Researcher: The target is a MerR family transcriptional regulator from Pedobacter, possibly just one domain of it: MENENLVLIAKFCLHYGVEPSFISALHDFGLISRLEIYQEHYLSVDDIRDVERMARLHYDLGINLEGIDAIATLLKQIDVLQQELMVAKNGLISFAPPAAGDDHNQINP

The starting binder is a nanobody of 122 residues: QVQLAESGGGLVQAGGSLRLSCAASGRNFGTYLMGWFRQAPGKERDFVAGITAILGNTYYADSVKGRFTITRDNYKNTLYLQMDSLKPEDTAVYYCKGNSVKPFSGRKYDVWGQGTLVTVSS

Backbone model:
């Protein structure tokens, strides 16, 4: 329903001082998703925080895409492991489709 | 993100066996909590089996426990479902599902395959 919260990639790049080639490289590397509407490319507002943080790693700290990918992978592994330990400790399982569950606010932990 | 494609469905006689595969393309398959779901005609999509990403714990719906086995191979980026002692009520379209998180925001997301049909004749 709120999928119309999109940011044109060209406008994002101008505003944040990010090269369009960097956004393309992130997409080609599989670190972000892009939306194409009328031959223009957009980011979801939901992805802006991830893109901003990757840009800071690259532009401010000089980390290359391989390093950003390693950091992203490790952060995913930590979060996933924390969730799996919570499930093992508390018996909570979220394999069920979201529409079938009775759990309020199951979108975020 | 990964993209998922199921295979191995088909027609099998009751009491028979079938092995479904779910091939993942893309990066970081090993961070996905993976599962199998099924949808019989006119019914809701039901959980069948799941396997966690790191610890490898497995979970099964009561209706398939002891008959079905979920496994994953992170080197081949493939999820499997071994289905033994099949019954006509196992007839459904079987879907592969993965769950993961965005690396910096922590936002959870799902990916689904297109499904593969399993028909169990009596």
């Amino acid at each position: 329903m709120e999928n119309e919260n999109l940011v044109l990639i060209a406008k994002f790049c101008l505003h944040y001082g990010v090269e369009p080639s960097f956004i393309s490289a992130l997409h080609d590397f599989g670190l972000i998703s892009r939306l194409e509407i009328y031959q223009e490319h957009y980011l979801s507002v939901d992805d802006i925080r991830d893109v901003e943080r990757m840009a800071r790693l690259h532009y401010d700290l000089g980390i290359n895409l391989e390093g950003i990918d390693a950091i992203a992978t490790l952060l995913k592994q930590i979060d996933v492991l924390q969730q799996e330990l919570m499930v093992a400790k508390n018996g909570l399982i979220s394999f069920a489709p979201p529409a079938a569950g009775d759990d309020h606010n199951q979108i975020n932990p | 993100q990964v993209q998922l494609a199921e295979s191995g469905g088909g027609l099998v006689q009751a009491g028979g066996s079938l092995r479904l595969s779910c091939a993942a393309s893309g990066r970081n398959f090993g961070t996905y909590l993976m599962g199998w779901f099924r949808q019989a005609p006119g019914k809701e999509r039901d959980f069948v089996a799941g396997i966690t990403a790191i610890l490898g714990n497995t979970y099964y719906a009561d209706s398939v426990k002891g008959r079905f086995t979920i496994t994953r191979d992170n080197y081949k980026n493939t999820l499997y479902l071994q289905m033994d002692s099949l019954k006509p009520e196992d007839t459904a379209v079987y879907y592969c599902k993965g769950n993961s998180v965005k690396p910096f925001s922590g936002r959870k997301y799902d990916v689904w395959g297109q499904g593969t049909l399993v028909t169990v004749s009596s």

Numbering runs sequentially along each chain, with no antibody scheme. How does the nanobody sit?

Modeller: The structures and binding effects are all computed, not measured, so they may be mistaken. In CDR3, Phe104 lies among the target's Asp50, Arg53, Met54, Leu57, Ile71, Ala72 and Leu75, with Pro103 alongside. Ser105 hydrogen-bonds to target Asp50, while Lys102 and Arg107 form salt bridges with target Asp47 and Asp46. The CDR2 backbone hydrogen-bonds to target Glu84, and Arg27 in CDR1 pairs with target Asp69. The binder's Leu33, Phe37, Phe47 and Tyr59 gather around target Phe95.

Researcher: The first candidate has p.Leu33Ile in CDR1 and p.Arg107Ile in CDR3. Leu33 rests on target Phe95, and Arg107 pairs with target Asp46. How does it fare?

Modeller: It comes out ahead in the prediction and becomes the best design so far. Ile33 keeps Phe95 and adds target Val80, while Ile107 touches Asp46 without a salt bridge. The extra hydrophobic contact may outweigh the lost charge pair, though neither mutation is tested alone.

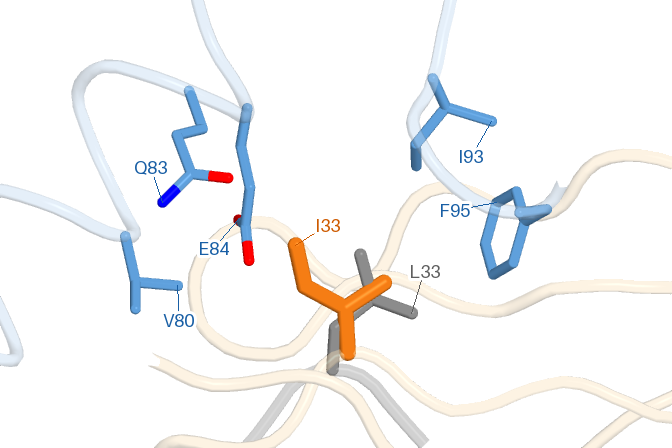
The p.Leu33Ile site near target Val80 and Phe95, with the old side chain gray, the new one orange and target residues blue. Only one of the repeated predictions is pictured each time, with dashes for its possible hydrogen bonds; a bond that most other predictions lack is treated as absent in the text.

Researcher: Building on that, what about p.Val101Leu and p.Tyr109Phe in CDR3? Val101 touches target Lys76 and Asp79, and Tyr109 grazes Lys76.

Modeller: The prediction puts this candidate behind. Leu101 trades Lys76 for target Val80, Phe109 has no lasting contact, and binder Ile33 loses Val80. The longer leucine may be crowding Ile33 out.

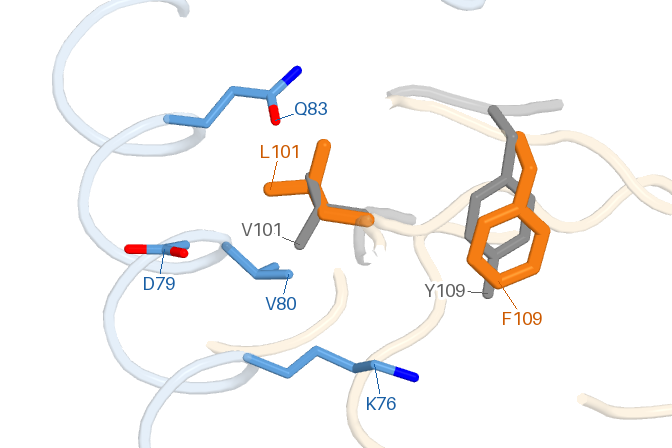
The mutations p.Val101Leu and p.Tyr109Phe, with target Lys76, Asp79, Val80 and Gln83.

Researcher: And p.Asn28His with p.Phe104Arg? Asn28, in CDR1, brushes target Lys76, while Phe104 sits against target Met54, Leu57, Ile71 and Leu75.

Modeller: That falls far behind, and no reliable binding position is predicted. Arginine would bring a charge into a largely hydrophobic pocket beside target Arg53, which makes it the likelier culprit.

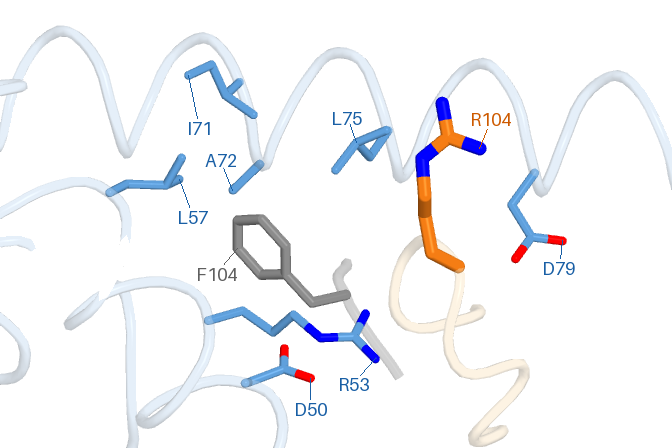
The p.Phe104Arg variant overlaid on the earlier design's pose, with target Arg53, Leu57, Ile71 and Leu75.

Researcher: Consider p.Pro103Lys and p.Ile107Lys. Pro103 lies against target Asp50, Ala72 and Lys76, and Ile107 against target Asp46.

Modeller: It comes out far behind in the prediction, with no dependable placement. Lysine might suit Asp46, but replacing proline frees the loop backbone and puts a positive charge near Lys76, which could cost more.

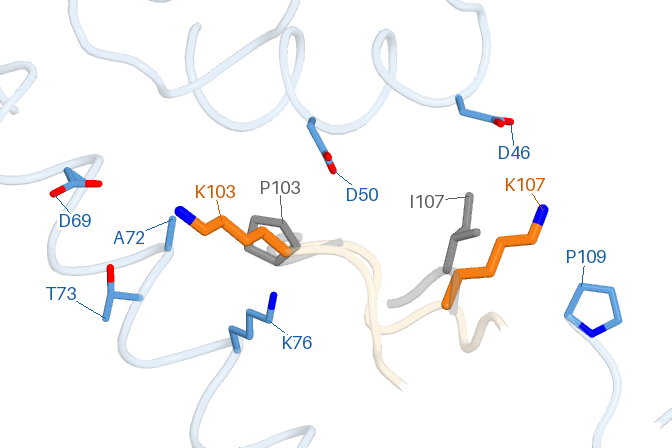
The mutations p.Pro103Lys and p.Ile107Lys, with target Asp46, Asp50, Ala72 and Lys76.

Researcher: What about p.Pro103Asn with p.Phe104Tyr, changing both the proline beside target Ala72 and the ring beside target Leu75?

Modeller: This pair lands far behind, and its position on the target is uncertain. Tyrosine's hydroxyl may be hard to bury among nonpolar side chains, or the missing proline may be enough to explain it.

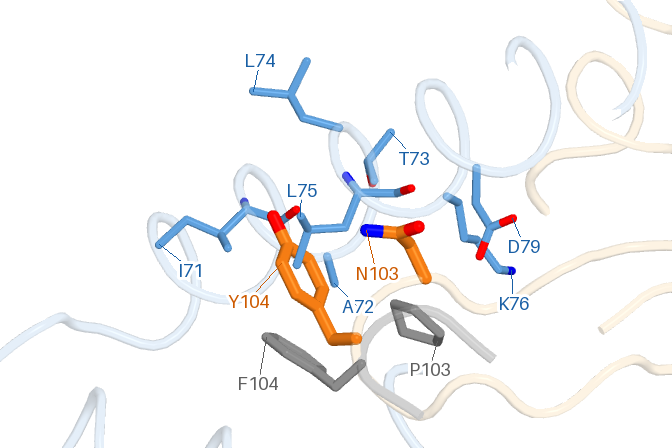
The p.Pro103Asn and p.Phe104Tyr variant superimposed on the earlier design's pose, with target Ile71, Ala72, Leu75 and Lys76.

Researcher: Take p.Gly35Ala in CDR1 and p.Ile51Val in CDR2. Gly35 has no regular contact, and Ile51 only skims target Phe95.

Modeller: The prediction is about level, so neither is kept. Ala35 reaches Phe95, and Val51 still skims it. Adding one methyl group and removing another seems to matter little here.

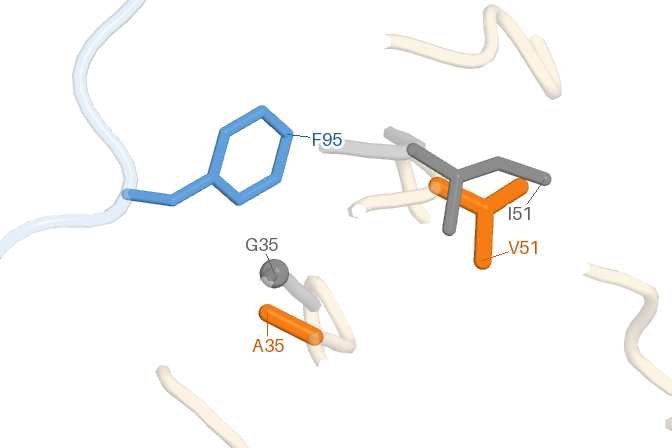
The mutations p.Gly35Ala and p.Ile51Val, with target Phe95.

Researcher: How about p.Ile54Leu and p.Pro103Ile? Ile54, in CDR2, touches target Val80 and Leu81, and its backbone bonds to target Glu84. Pro103 adjoins target Ala72 and Lys76.

Modeller: The candidate is predicted far behind, without a trustworthy arrangement. Both new residues are hydrophobic, so shape may be the issue: isoleucine cannot restrain the backbone as proline does, and leucine branches differently from isoleucine.

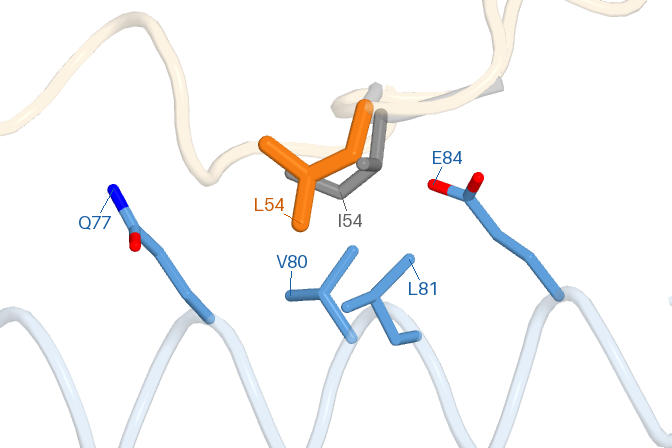
The p.Ile54Leu site, with target Gln77, Val80, Leu81 and Glu84.

Researcher: What happens with p.Asn57Arg and p.Ile107Pro? Asn57, in CDR2, makes no consistent contact, and Ile107 touches target Asp46.

Modeller: Far behind is where the prediction puts it, with no clear docking. Proline removes a backbone NH and could distort CDR3, but the contacts do not settle the cause.

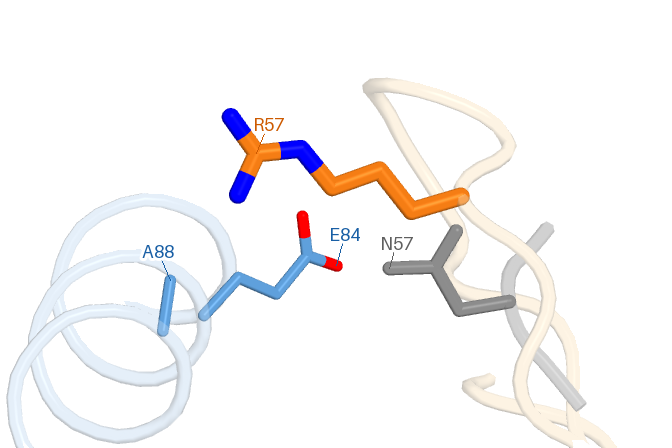
The p.Asn57Arg site, with target Glu84 and Ala88.

Researcher: And p.Ala53Arg with p.Phe104Ile? The backbone of Ala53, in CDR2, bonds to target Glu84, and Phe104 occupies the pocket by target Leu57 and Ile71.

Modeller: It trails far behind in the prediction and finds no convincing position. Isoleucine is nonpolar but may fill the pocket less well than a flat ring. The bulky Arg53 could also disturb CDR2.

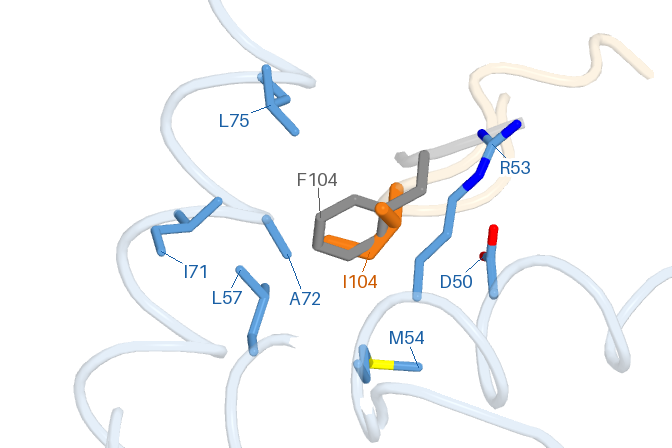
The p.Phe104Ile site, with target Met54, Leu57, Ile71 and Leu75.

Researcher: Now p.Tyr59Phe in CDR2 and p.Lys102Gly in CDR3. Tyr59 leans on target Ile93 and Phe95, and Lys102 pairs with target Asp47.

Modeller: The predicted result is far behind, with the binding position unresolved. Glycine cannot form that salt bridge and loosens the backbone next to Pro103, plausibly a greater loss than tyrosine's hydroxyl.

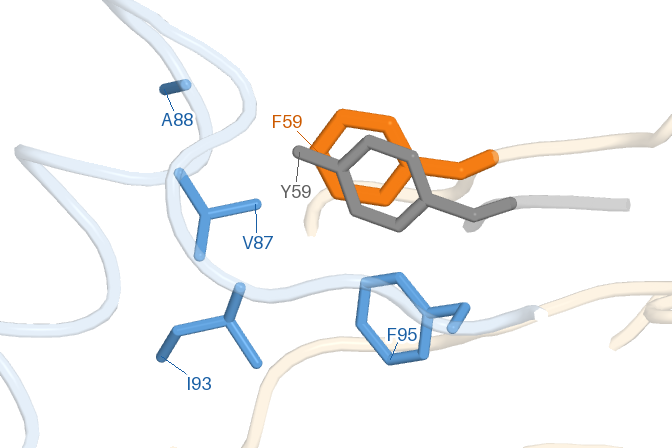
The p.Tyr59Phe site, with target Val87, Ala88, Ile93 and Phe95.

Researcher: What of p.Ser100Asp and p.Pro103Tyr in CDR3? Ser100 grazes target Lys76 and Val80, and Pro103 meets target Asp50, Ala72 and Lys76.

Modeller: That comes out far behind, and the predicted complex is unreliable. Charged, polar, aliphatic and aromatic replacements for Pro103 all fare poorly, suggesting its compact, rigid ring matters, although each comes with another mutation.

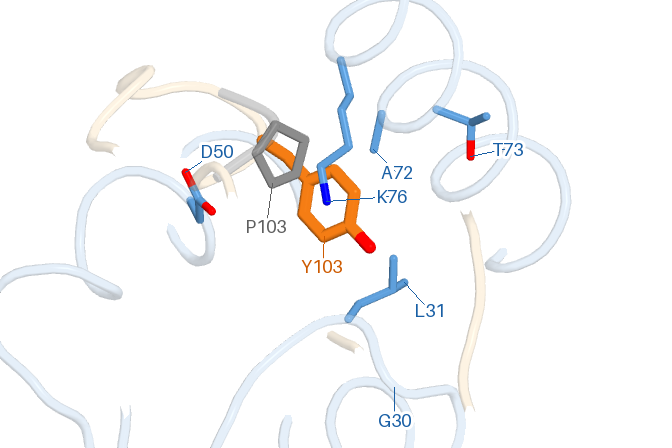
The p.Pro103Tyr site, with target Asp50, Ala72, Thr73 and Lys76.

Researcher: Another candidate has p.Ser105Lys and p.Asp110Lys in CDR3. Ser105 touches target Arg49 and bonds to target Asp50 through backbone and side chain. Asp110 holds no lasting contact.

Modeller: The prediction leaves it far behind, with no secure placement. Although the patch is acidic, a long lysine probably cannot reproduce serine's short hydrogen bond, and Arg49 may repel it.

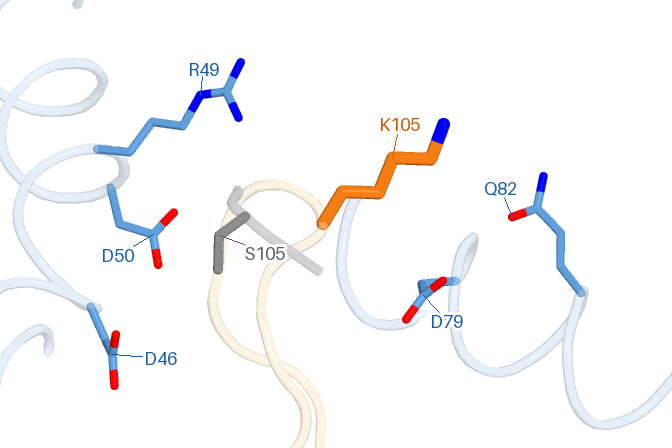
The p.Ser105Lys site, with target Asp46, Arg49 and Asp50.

Researcher: And p.Tyr59Val with p.Ser105Trp? Tyr59 contacts target Ile93 and Phe95, and Ser105 bonds to target Asp50.

Modeller: This too is far behind, and the prediction cannot place it with assurance. Tryptophan may be too large for serine's spot, while valine gives up an aromatic surface. Either could be responsible.

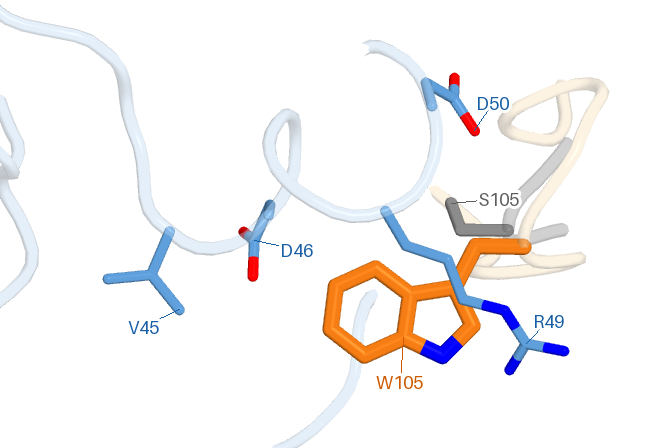
The p.Ser105Trp site, with target Val45, Asp46, Arg49 and Asp50.

Researcher: How do p.Gly35Phe and p.Ile54Pro do? Gly35 makes no regular contact. Ile54 lies on target Val80 and Leu81, with its backbone bond to target Glu84.

Modeller: They come out behind in the prediction, and the binder shifts. Phe35 reaches target Phe95 and Pro97. Pro54 keeps Val80 and Leu81 but, lacking an NH, loses the Glu84 bond. Binder Thr52 gains a bond to Glu84 and Lys108 a salt bridge to target Asp79, while Ile33, Phe37 and Leu55 lose hydrophobic contacts. The gains apparently fail to cover the losses.

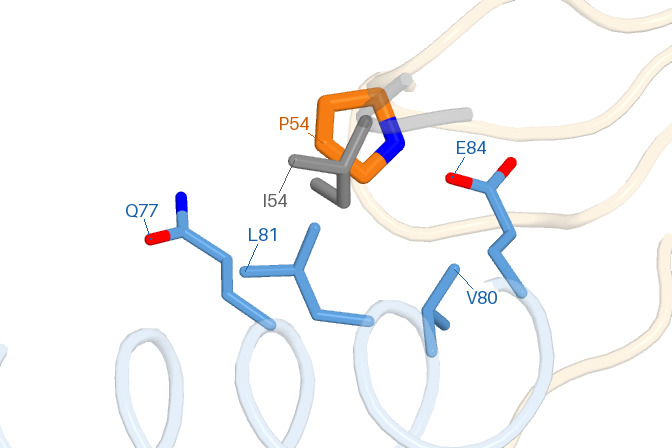
The p.Ile54Pro site, with target Gln77, Val80, Leu81 and Glu84.

Researcher: What about p.Ile33Val and p.Ser100Lys? Ile33 touches target Val80 and Phe95, and Ser100 brushes target Lys76 and Val80.

Modeller: The candidate drops far behind in the prediction. Val33 keeps only Phe95, and Lys100 finds no stable partner. Binder Ile54 gains target Gln77, but Val101 loses target Asp79. Shorter reach at 33 and a positive charge near Lys76 may both hurt, though these modest contact changes hardly explain so large a drop.

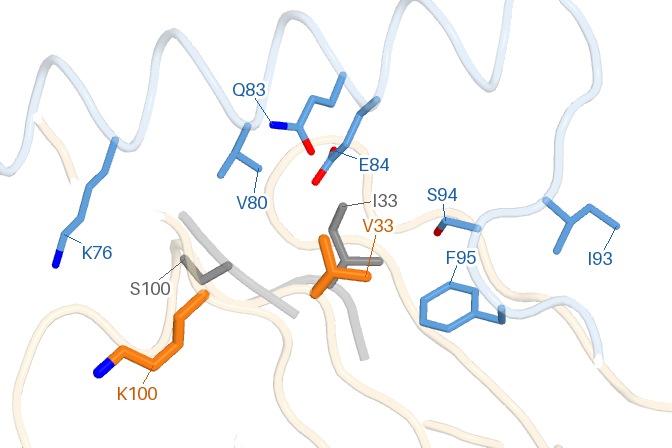
The mutations p.Ile33Val and p.Ser100Lys, with target Lys76, Val80 and Phe95.

Researcher: Consider p.Thr52Arg in CDR2 and p.Lys108Arg in CDR3. Thr52 rests against target Glu84, and Lys108 just reaches target Gln83.

Modeller: This comes out ahead in the prediction and is now the best design so far. Arg52 forms a salt bridge with Glu84 and touches target Val87. Arg108 pairs with target Asp79 and lies against Gln83. The binder shifts, bringing its Arg27 and Phe29 to target Thr73 and its Tyr32 to target Val80. Ile33 loses Val80, and both it and Phe37 leave target Phe95. Long arginines meeting acids along one helix plausibly explain the gain, but their shares cannot be separated.

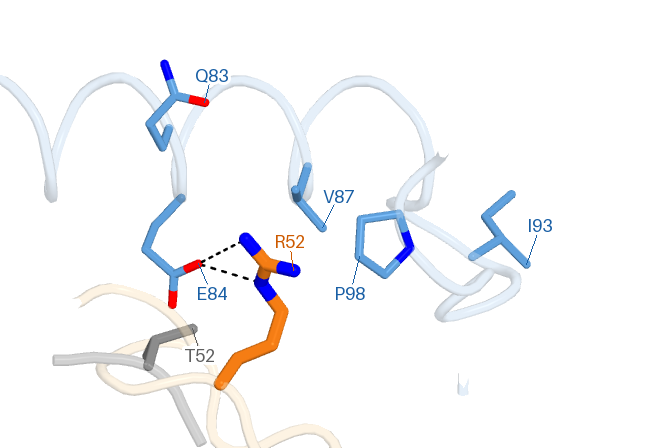
The p.Thr52Arg site, with target Gln83, Glu84 and Val87.

Researcher: From that design, what do p.Leu55Ile and p.Ile107Glu do? Leu55, in CDR2, touches target Glu84, Val87 and Ala88, with a backbone bond to Glu84. Ile107 is against target Asp46.

Modeller: They put it far behind in the prediction. Ile55 keeps the bond but loses Ala88, and Glu107 sits close to the similarly charged Asp46. The binder moves, and its Phe104 gains contact with target Ala72 and a backbone bond to target Arg53. Charge repulsion is a likely cost, perhaps compounded by the poorer fit at 55.

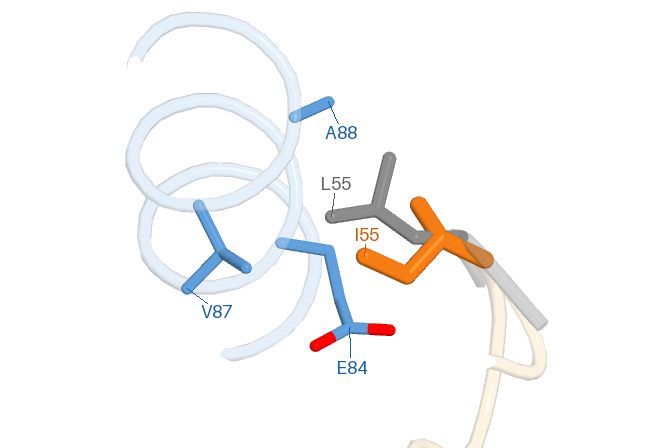
The p.Leu55Ile site, with target Glu84, Val87 and Ala88.

Researcher: And p.Ser100Val with p.Ser105Asp? Ser100 skims target Lys76, while Ser105 touches target Arg49 and bonds to target Asp50.

Modeller: That candidate comes out far behind, with no credible position predicted. Aspartate replaces a hydrogen-bond donor with a negative charge facing Asp50. Like the lysine and tryptophan results, this suggests a need for a small hydroxyl side chain, though Val100 may contribute.

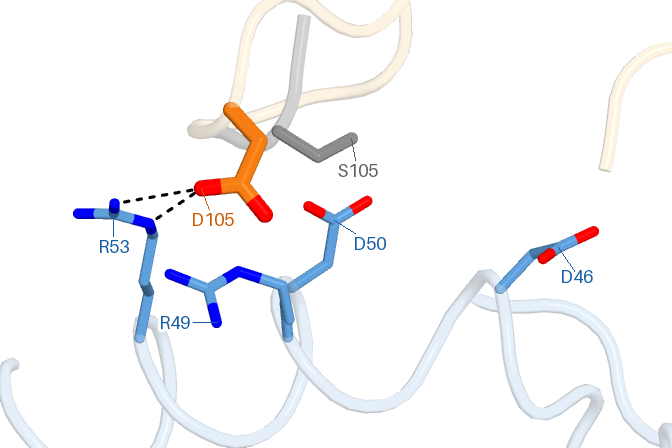
The p.Ser105Asp site, with target Asp46, Arg49, Asp50 and Arg53.

Researcher: Which design is best overall?

Modeller: The one carrying p.Leu33Ile, p.Thr52Arg, p.Arg107Ile and p.Lys108Arg. It comes out far ahead of the start in the prediction, with moderate confidence in the interface. Its sequence is: QVQLAESGGGLVQAGGSLRLSCAASGRNFGTYIMGWFRQAPGKERDFVAGIRAILGNTYYADSVKGRFTITRDNYKNTLYLQMDSLKPEDTAVYYCKGNSVKPFSGIRYDVWGQGTLVTVSS

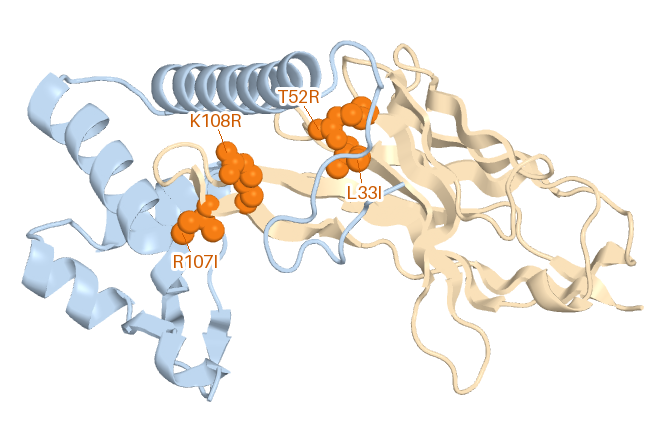
The whole final complex, with the target pale blue, the binder pale orange and side chains that differ from the start as orange spheres.

Researcher: So what does this target want from a binder?

Modeller: The predictions favor an intact CDR3 tip: Lys102 pairing with target Asp47, a rigid Pro103, the nonpolar ring of Phe104 among target Met54, Leu57, Ile71 and Leu75, and a small Ser105 bonding to target Asp50. They also favor arginines at binder positions 52 and 108, facing target Glu84 and Asp79. Hydrophobic Ile54 and Leu55 cover the same helix while their backbones bond to Glu84, and in CDR1, Arg27 pairs with target Asp69.

The binder's Ile107 is accepted beside target Asp46. Contacts with the target's tail look more changeable, since binder Ile33, Phe37 and Phe47 end up against the target's own Ile107 instead of Phe95.

Because the mutations come in pairs, individual preferences remain inferences. With that limit, the predictions argue against replacing residues 102 to 105, placing proline at 54 or 107, or putting acidic side chains opposite target Asp46 and Asp50.